# Fitting a helical minibinder to a DUF2147 protein

This site on a bacterial DUF2147 domain-containing protein posed a mixed chemical problem. A single binder helix had to lie across acidic, basic and hydroxyl side chains at one end and a greasy, isoleucine-rich loop at the other.

Target sequence: MLVKHLIRTTAALAFATATLPAFAATDTPVGKWKTIDDTTHEVKSVVEITDNGGVLEGKVLQVLKPTPGAAKDANGHLICAKCDGERKNKPIEGMTILWGLKKDDDVWSGGQILDPSKGKIYKVTLKLVDGGKKLDVHGYIGISLIGRSQEWVRDE

Starting binder, 64 residues: DEAEEIDELEDKAIDLLAEYAEKNSLKETIKAVKRFHELRRKYKEQGNPIRGLKIFIKEIKKLL

Co-folded model of the target and the binder:
Amino acid sequence: MLVKHLIRTTAALAFATATLPAFAATDTPVGKWKTIDDTTHEVKSVVEITDNGGVLEGKVLQVLKPTPGAAKDANGHLICAKCDGERKNKPIEGMTILWGLKKDDDVWSGGQILDPSKGKIYKVTLKLVDGGKKLDVHGYIGISLIGRSQEWVRDE
Amino acid sequence: DEAEEIDELEDKAIDLLAEYAEKNSLKETIKAVKRFHELRRKYKEQGNPIRGLKIFIKEIKKLL
């Protein structure tokens, strides 16, 4: 005759794994950014910046407000019709448009940025502003004085 | 639309400044860059950013 086992009522302490909210890093350009039209203040696109071995790259995740008359492929996807080389007629969403940036003090420099609406490539610097909530994106030709800046806002 | 025209004119001004910089001293280039920003700021504050950009483009083309 088998002895009945004792049921232990030891209350196991359930560890609630608190899922901490994801915080964007404020000391790096890495993360998702909304690009802003300086005149209308509308969000034009979302760009994701990643760090690959100390070199930053930026990829278009989504186009929210395409340039009027933007070229499309047969499936309705926006393409870089004015790009040269491998980017010509490729989808803009998923395209690497920012590359080659390395940190030098408080600035990321040495990189390039593509404007896919025009197919033009500029030298670029990035600087974090507003406590890392905004990104100063400065595109230029030759010397940095001959250029223009945009502010991107973190897409959190 | 207006935002696109402003963007196109700013790009044209930057391209003309780059051309000017290839042909002129750094000191002259800095003067032209300062003039660009002065005109752009002045007319933007007046609610007519396109006019400021067009004035600069006309001025810099005369110097090329």
């Amino acid at each position: 005759m088998l002895v009945k086992h004792l049921i232990r009522t030891t209350a196991a302490l359930a560890f609630a794994t608190a899922t901490l909210p994801a915080f964007a890093a404020t000391d790096t350009p890495v993360g998702k950014w909304k690009t802003i039209d300086d005149t209308t203040h509308e969000v034009k696109s979302v760009v994701e910046i990643t760090d690959n071995g100390g070199v930053l790259e930026g990829k278009v995740l989504q186009v929210l407000k395409p340039t009027p008359g933007a070229a499309k492929d047969a499936n309705g996807h926006l393409i870089c019709a004015k790009c040269d080389g491998e980017r010509k007629n490729k989808p803009i969403e998923g395209m690497t448009i920012l590359w080659g940036l390395k940190k030098d003090d408080d600035v990321w420099s040495g990189g390039q940025i593509l404007d896919p609406s025009k197919g033009k490539i500029y030298k670029v610097t990035l600087k974090l502003v507003d406590g890392g909530k905004k990104l100063d994106v400065h595109g230029y030709i030759g010397i940095s004085l001959i250029g223009r800046s945009q502010e991107w806002v973190r897409d959190e | 639309d207006e935002a696109e025209e402003i963007d196109e004119l700013e790009d044209k001004a930057i391209d003309l400044l780059a051309e000017y910089a290839e042909k002129n001293s750094l000191k002259e280039t800095i003067k032209a860059v300062k003039r660009f920003h002065e005109l752009r700021r002045k007319y933007k504050e007046q609610g007519n950013p396109i006019r400021g950009l067009k004035i600069f483009i006309k001025e810099i083309k005369k110097l090329l």

All structures and outcomes here came from computational prediction, and none from experiment.

At the start, the binder's D7, E10, D11 and D15 formed salt bridges with a basic patch made of the target's K118, K120 and R148. Binder I14 lay against target I141, I146, G147 and R148. Every edit below was made in the binder's first helix, beginning from the starting design as the running best.

## Candidate 1: E10K

Binder E10 lay against target R148 and formed a salt bridge with it. With E10K, predicted affinity rose, and this became the running best.

The lysine still leaned on R148, despite their like charges, but now paired with target D38 and hydrogen-bonded to T39. Binder I6 and L17 also picked up contacts with target T39 and I146, respectively. Together these gains may have outweighed the lost bridge.

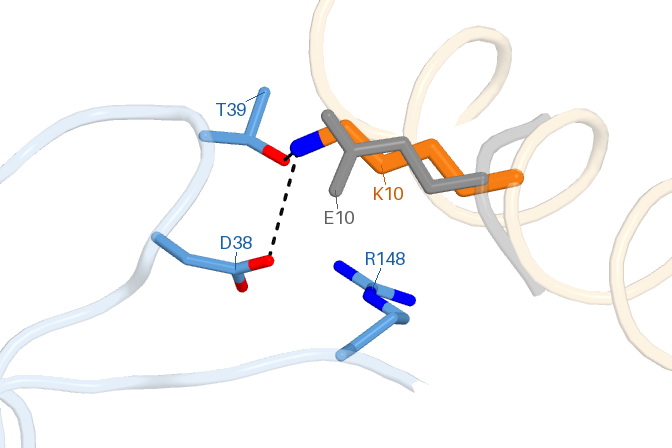
E10K beside target D38, T39 and R148, with the old side chain in gray, the new one in orange and target residues in blue. Each close-up shows one of several predicted models, with close polar atoms joined by dashes; the text goes by what most predictions agree on, which may be fewer bonds.

## Candidate 2: A18M

The binder's small A18 rested on target I141. Predicted affinity fell sharply with A18M, and the edit was dropped.

The variant could not be placed reliably on the target, so there were no contacts to interpret. Methionine may have been too long for the space.

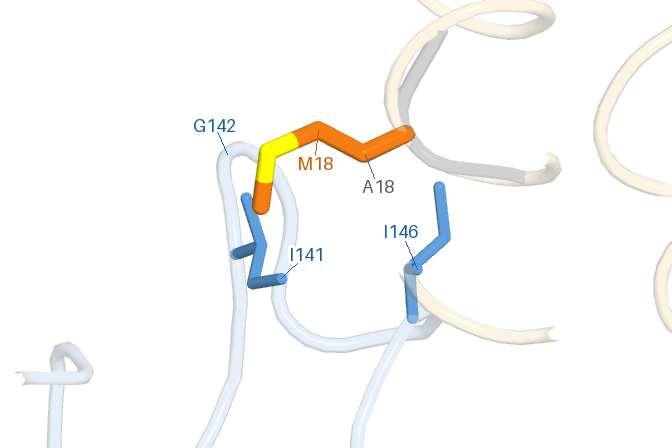
A18M, laid onto the earlier design's pose, with target I141, G142 and I146.

## Candidate 3: D7N

Binder D7 paired with target K118 and R148 but also sat near the like-charged D38. D7N left predicted affinity about level and was not kept.

The asparagine hydrogen-bonded to target D37, T39 and R148. New polar contacts and relief from repulsion plausibly offset the lost salt bridges.

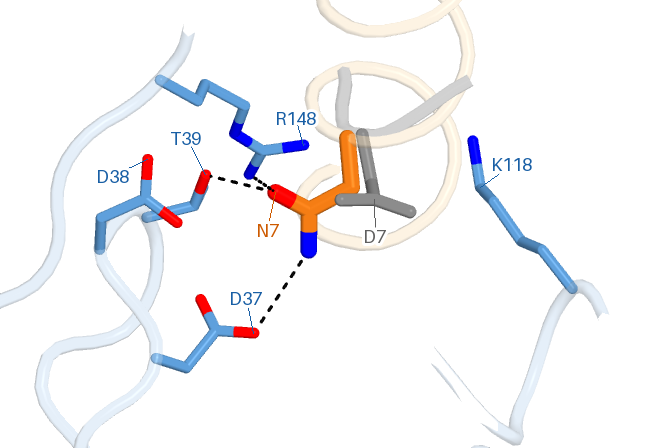
D7N with target D37, D38, T39, K118 and R148.

## Candidate 4: A18P

A18P put proline in place of the binder alanine touching target I141. The candidate was far inferior by the score and was set aside.

No dependable binding arrangement emerged. Proline lacks the backbone NH that a helix needs, so distortion was a likely cause.

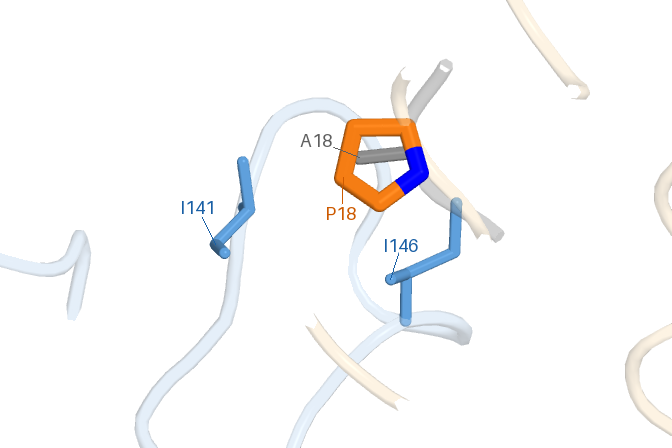
A18P with target I141 and I146.

## Candidate 5: I6Y

Binder I6 sat against target T39. After I6Y, predicted affinity was much lower, so isoleucine stayed.

The tyrosine also touched T39, but binder K10 lost its hydrogen bond to that residue. The ring may have crowded the loop, though so small a change in contacts hardly explained the size of the fall.

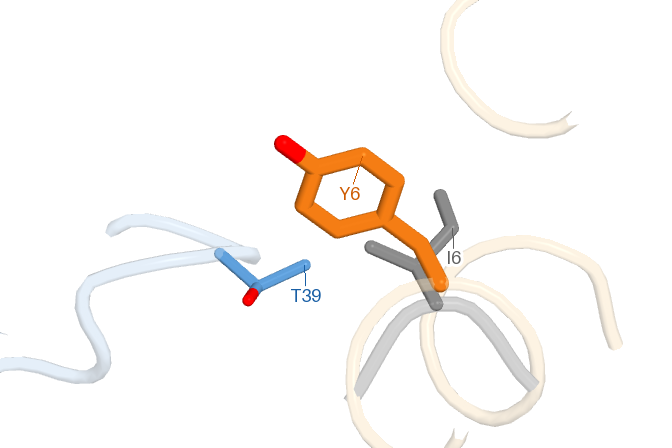
I6Y with target T39.

## Candidate 6: A21L

Binder A21 only grazed target I146. A21L raised predicted affinity and joined E10K in the running best.

The leucine reached target G142, I143 and I146. It probably filled space that alanine had left open, burying more of the hydrophobic loop.

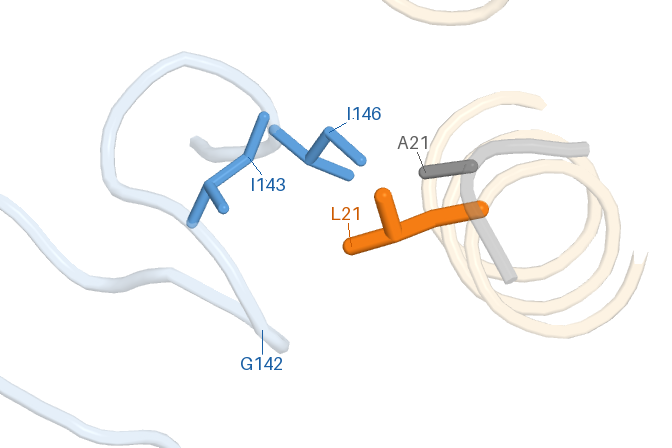
A21L with target G142, I143 and I146.

## Candidate 7: K10E

K10E restored glutamate where the binder's lysine touched target D38, T39 and R148. Predicted affinity fell, and lysine was retained.

The salt bridge to R148 returned, but the bonds to D38 and T39 disappeared and the carboxylate lay near D38. Repulsion there may have undercut the bridge.

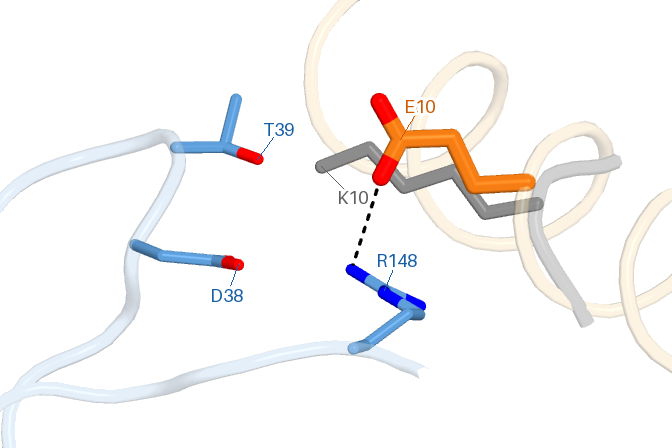
K10E with target D38, T39 and R148.

## Candidate 8: A18I

A18I placed a branched side chain where the binder's alanine met target I141. Predicted affinity fell steeply, leaving the running best unchanged.

The isoleucine touched both I141 and I146, but its neighbors suffered. Binder I14 lost target I141, D11 no longer lay against K118, and D15 lost its bridge to K120. The added bulk seemed to have pushed the helix out of position.

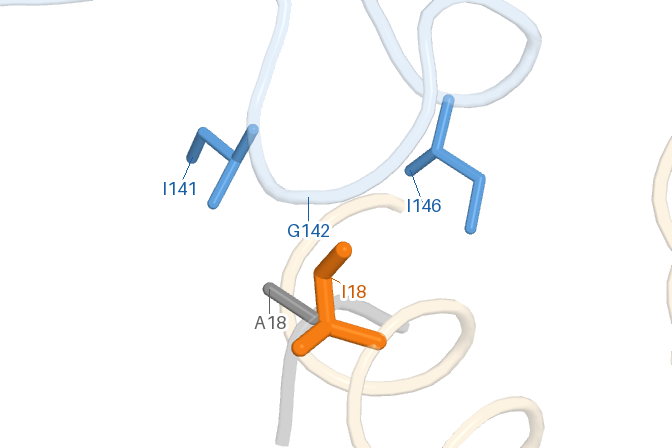
A18I with target I141, G142 and I146.

## Candidate 9: D15P

Binder D15 formed a salt bridge with target K120. The D15P candidate had far lower predicted affinity and was discarded.

The proline merely brushed target I141, and binder K10 lost its bonds to D38 and T39. That distant effect suggested a disturbed helix, whose cost could not be separated from that of the missing charge.

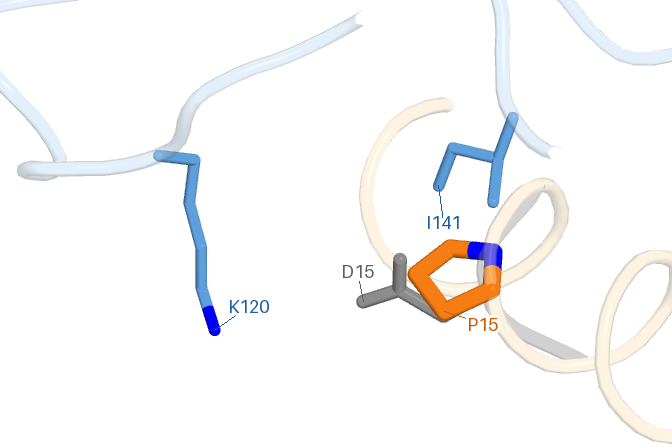
D15P with target K120 and I141.

## Candidate 10: D7N

D7N was tried with L21 now present. The binder's aspartate sat near target D38, bridged to K118 and R148, and made a backbone hydrogen bond with R148. The candidate was comparable by the score, and D7 remained.

Asparagine preserved the backbone bond and again hydrogen-bonded to D37, T39 and R148. A small polar group apparently sufficed, charged or not.

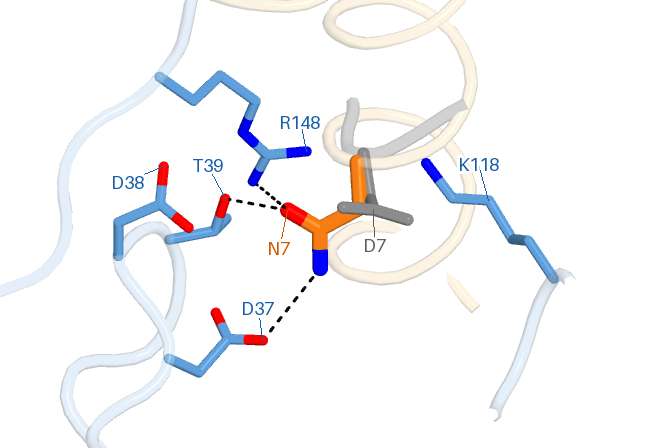
D7N with target D37, D38, T39, K118 and R148.

## Candidate 11: D7W

D7W put a large aromatic ring in place of the binder aspartate paired with target K118 and R148. Predicted affinity was far lower, and the edit went no further.

Tryptophan lay on R148 without the salt bridges or the backbone hydrogen bond. Binder I6 and K10 lost contacts with target T39, although A3 gained one. Since asparagine had been tolerated, bulk and lost hydrogen bonding were likelier causes than lost charge.

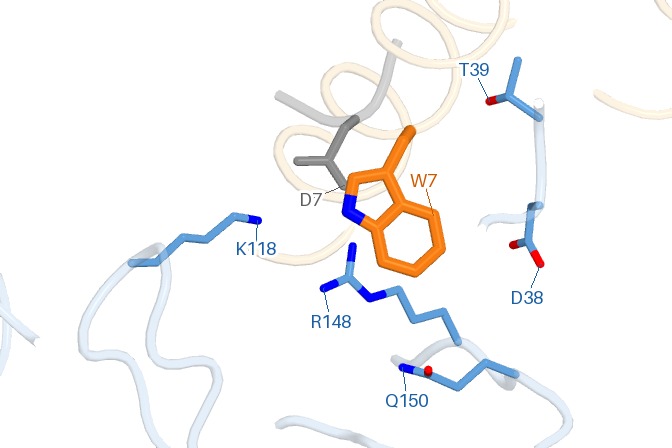
D7W with target D38, T39, K118, R148 and Q150.

## Candidate 12: K10D

Binder K10 bonded to target D38 and T39 while leaning on R148. Predicted affinity held roughly steady with K10D, which was not adopted.

Aspartate kept only the packing against R148, so lysine's polar contacts looked dispensable. The shorter acid may have avoided the repulsion from D38 that glutamate had met.

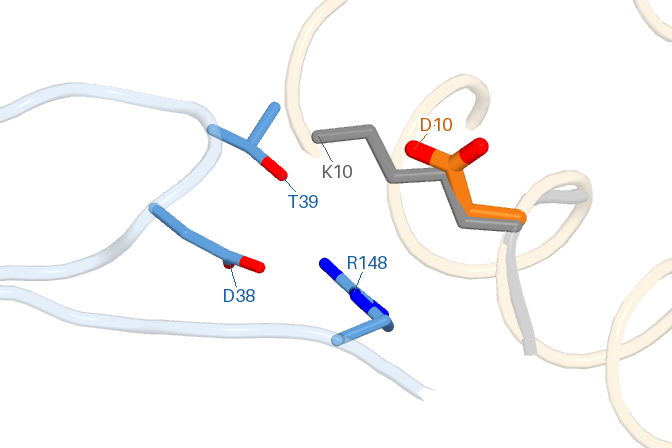
K10D with target D38, T39 and R148.

## Candidate 13: K10I

K10I removed the binder amine that paired with target D38 and sat near the positive R148. This candidate was superior by the score and became the running best, with L21 retained.

Isoleucine simply packed against R148, and binder I6 lost touch with T39. Between opposite target charges, either charge on the binder risks repulsion. A nonpolar side chain probably escaped that conflict while covering the arginine's hydrocarbon stem.

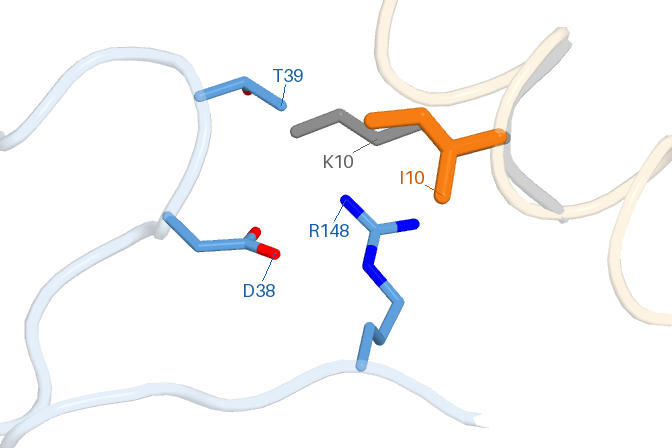
K10I with target D38, T39 and R148.

## Candidate 14: A3Y

Binder A3 made only glancing contact with target T39 and T40. A3Y brought no real change in predicted affinity and was left out.

The tyrosine settled against both threonines. At this edge of the interface, the extra contact was perhaps too exposed to matter.

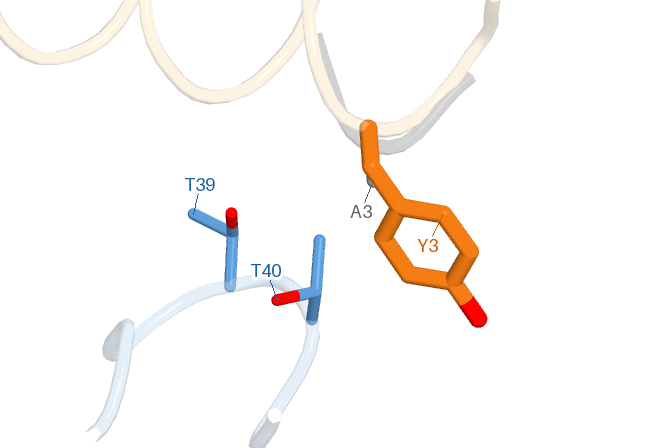
A3Y with target T39 and T40.

## Candidate 15: L17F

Binder L17 nestled against target I146. With L17F, predicted affinity fell a long way, so leucine was kept.

Phenylalanine touched the same residue, and the contacts offered no explanation. The rigid ring may have been a poorer match in shape.

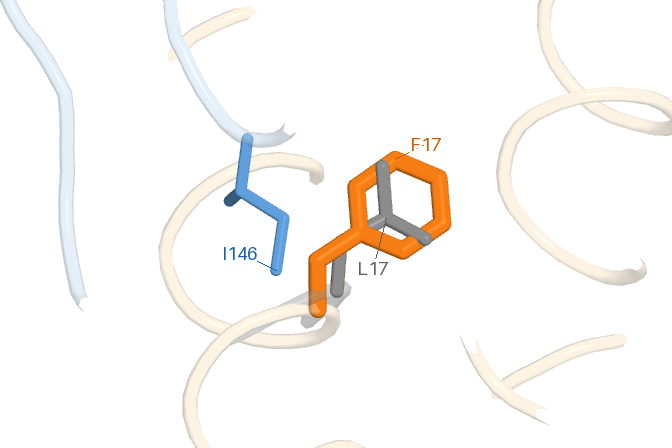
L17F with target I146.

## Candidate 16: A18I

A18I was tested in the binder carrying I10 and L21, where A18 still rested on target I141. It was far inferior by the score and was rejected.

Isoleucine again reached I141 and I146, while binder I14 lost I141 and D11 lost its packing on K118. The repeated pattern strengthened the case for crowding.

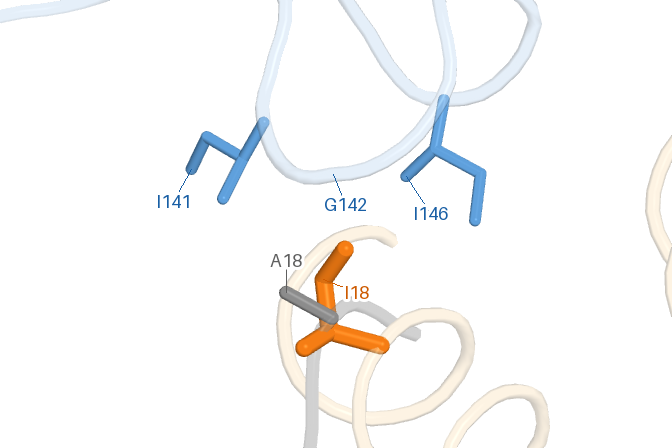
A18I with target I141, G142 and I146.

## Candidate 17: A18P

A18P was applied to the same running best, replacing the alanine against target I141. Predicted affinity was much lower, and alanine stayed.

This time the complex could be modelled, with proline touching I141 and I146. Binder I30 gained target L145, but I14 lost I141 and L21 lost I146, consistent with a bent or shifted helix.

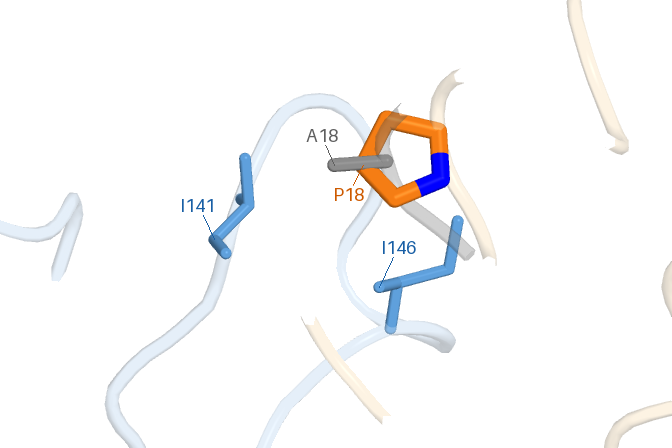
A18P with target I141 and I146.

## What this target wants from a binder

The best design overall was candidate 13, which differed from the start by E10I and A21L. Its predicted affinity was far higher than the starting binder's, and its interface was modelled with confidence.

Final sequence: DEAEEIDELIDKAIDLLAEYLEKNSLKETIKAVKRFHELRRKYKEQGNPIRGLKIFIKEIKKLL

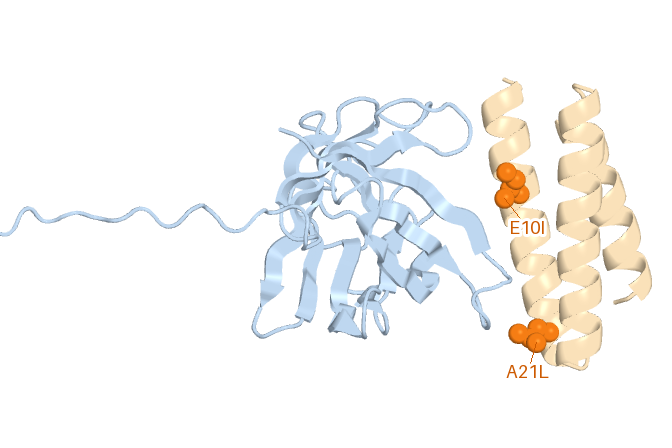
The final complex, with the target in pale blue, the binder in pale orange and side chains that differ from the start as orange spheres.

The predictions favored an aliphatic face against the target's I141–I146 loop. Binder I14, L17, A18 and L21 formed it, while L26 and V33 from the second helix met target I143 and L145. Size mattered locally: position 21 benefited from leucine, whereas position 18 did best with alanine.

At the charged end, the predictions favored isoleucine at binder position 10 against target R148, and a small polar residue, aspartate or asparagine, at 7. Binder D11 and D15 supplied salt bridges to the basic patch, although D11, like I14, L26 and V33, was never varied.

The predictions argued against proline within the helix, larger residues at 18, glutamate at 10, and the aromatics tried at 6, 7 and 17.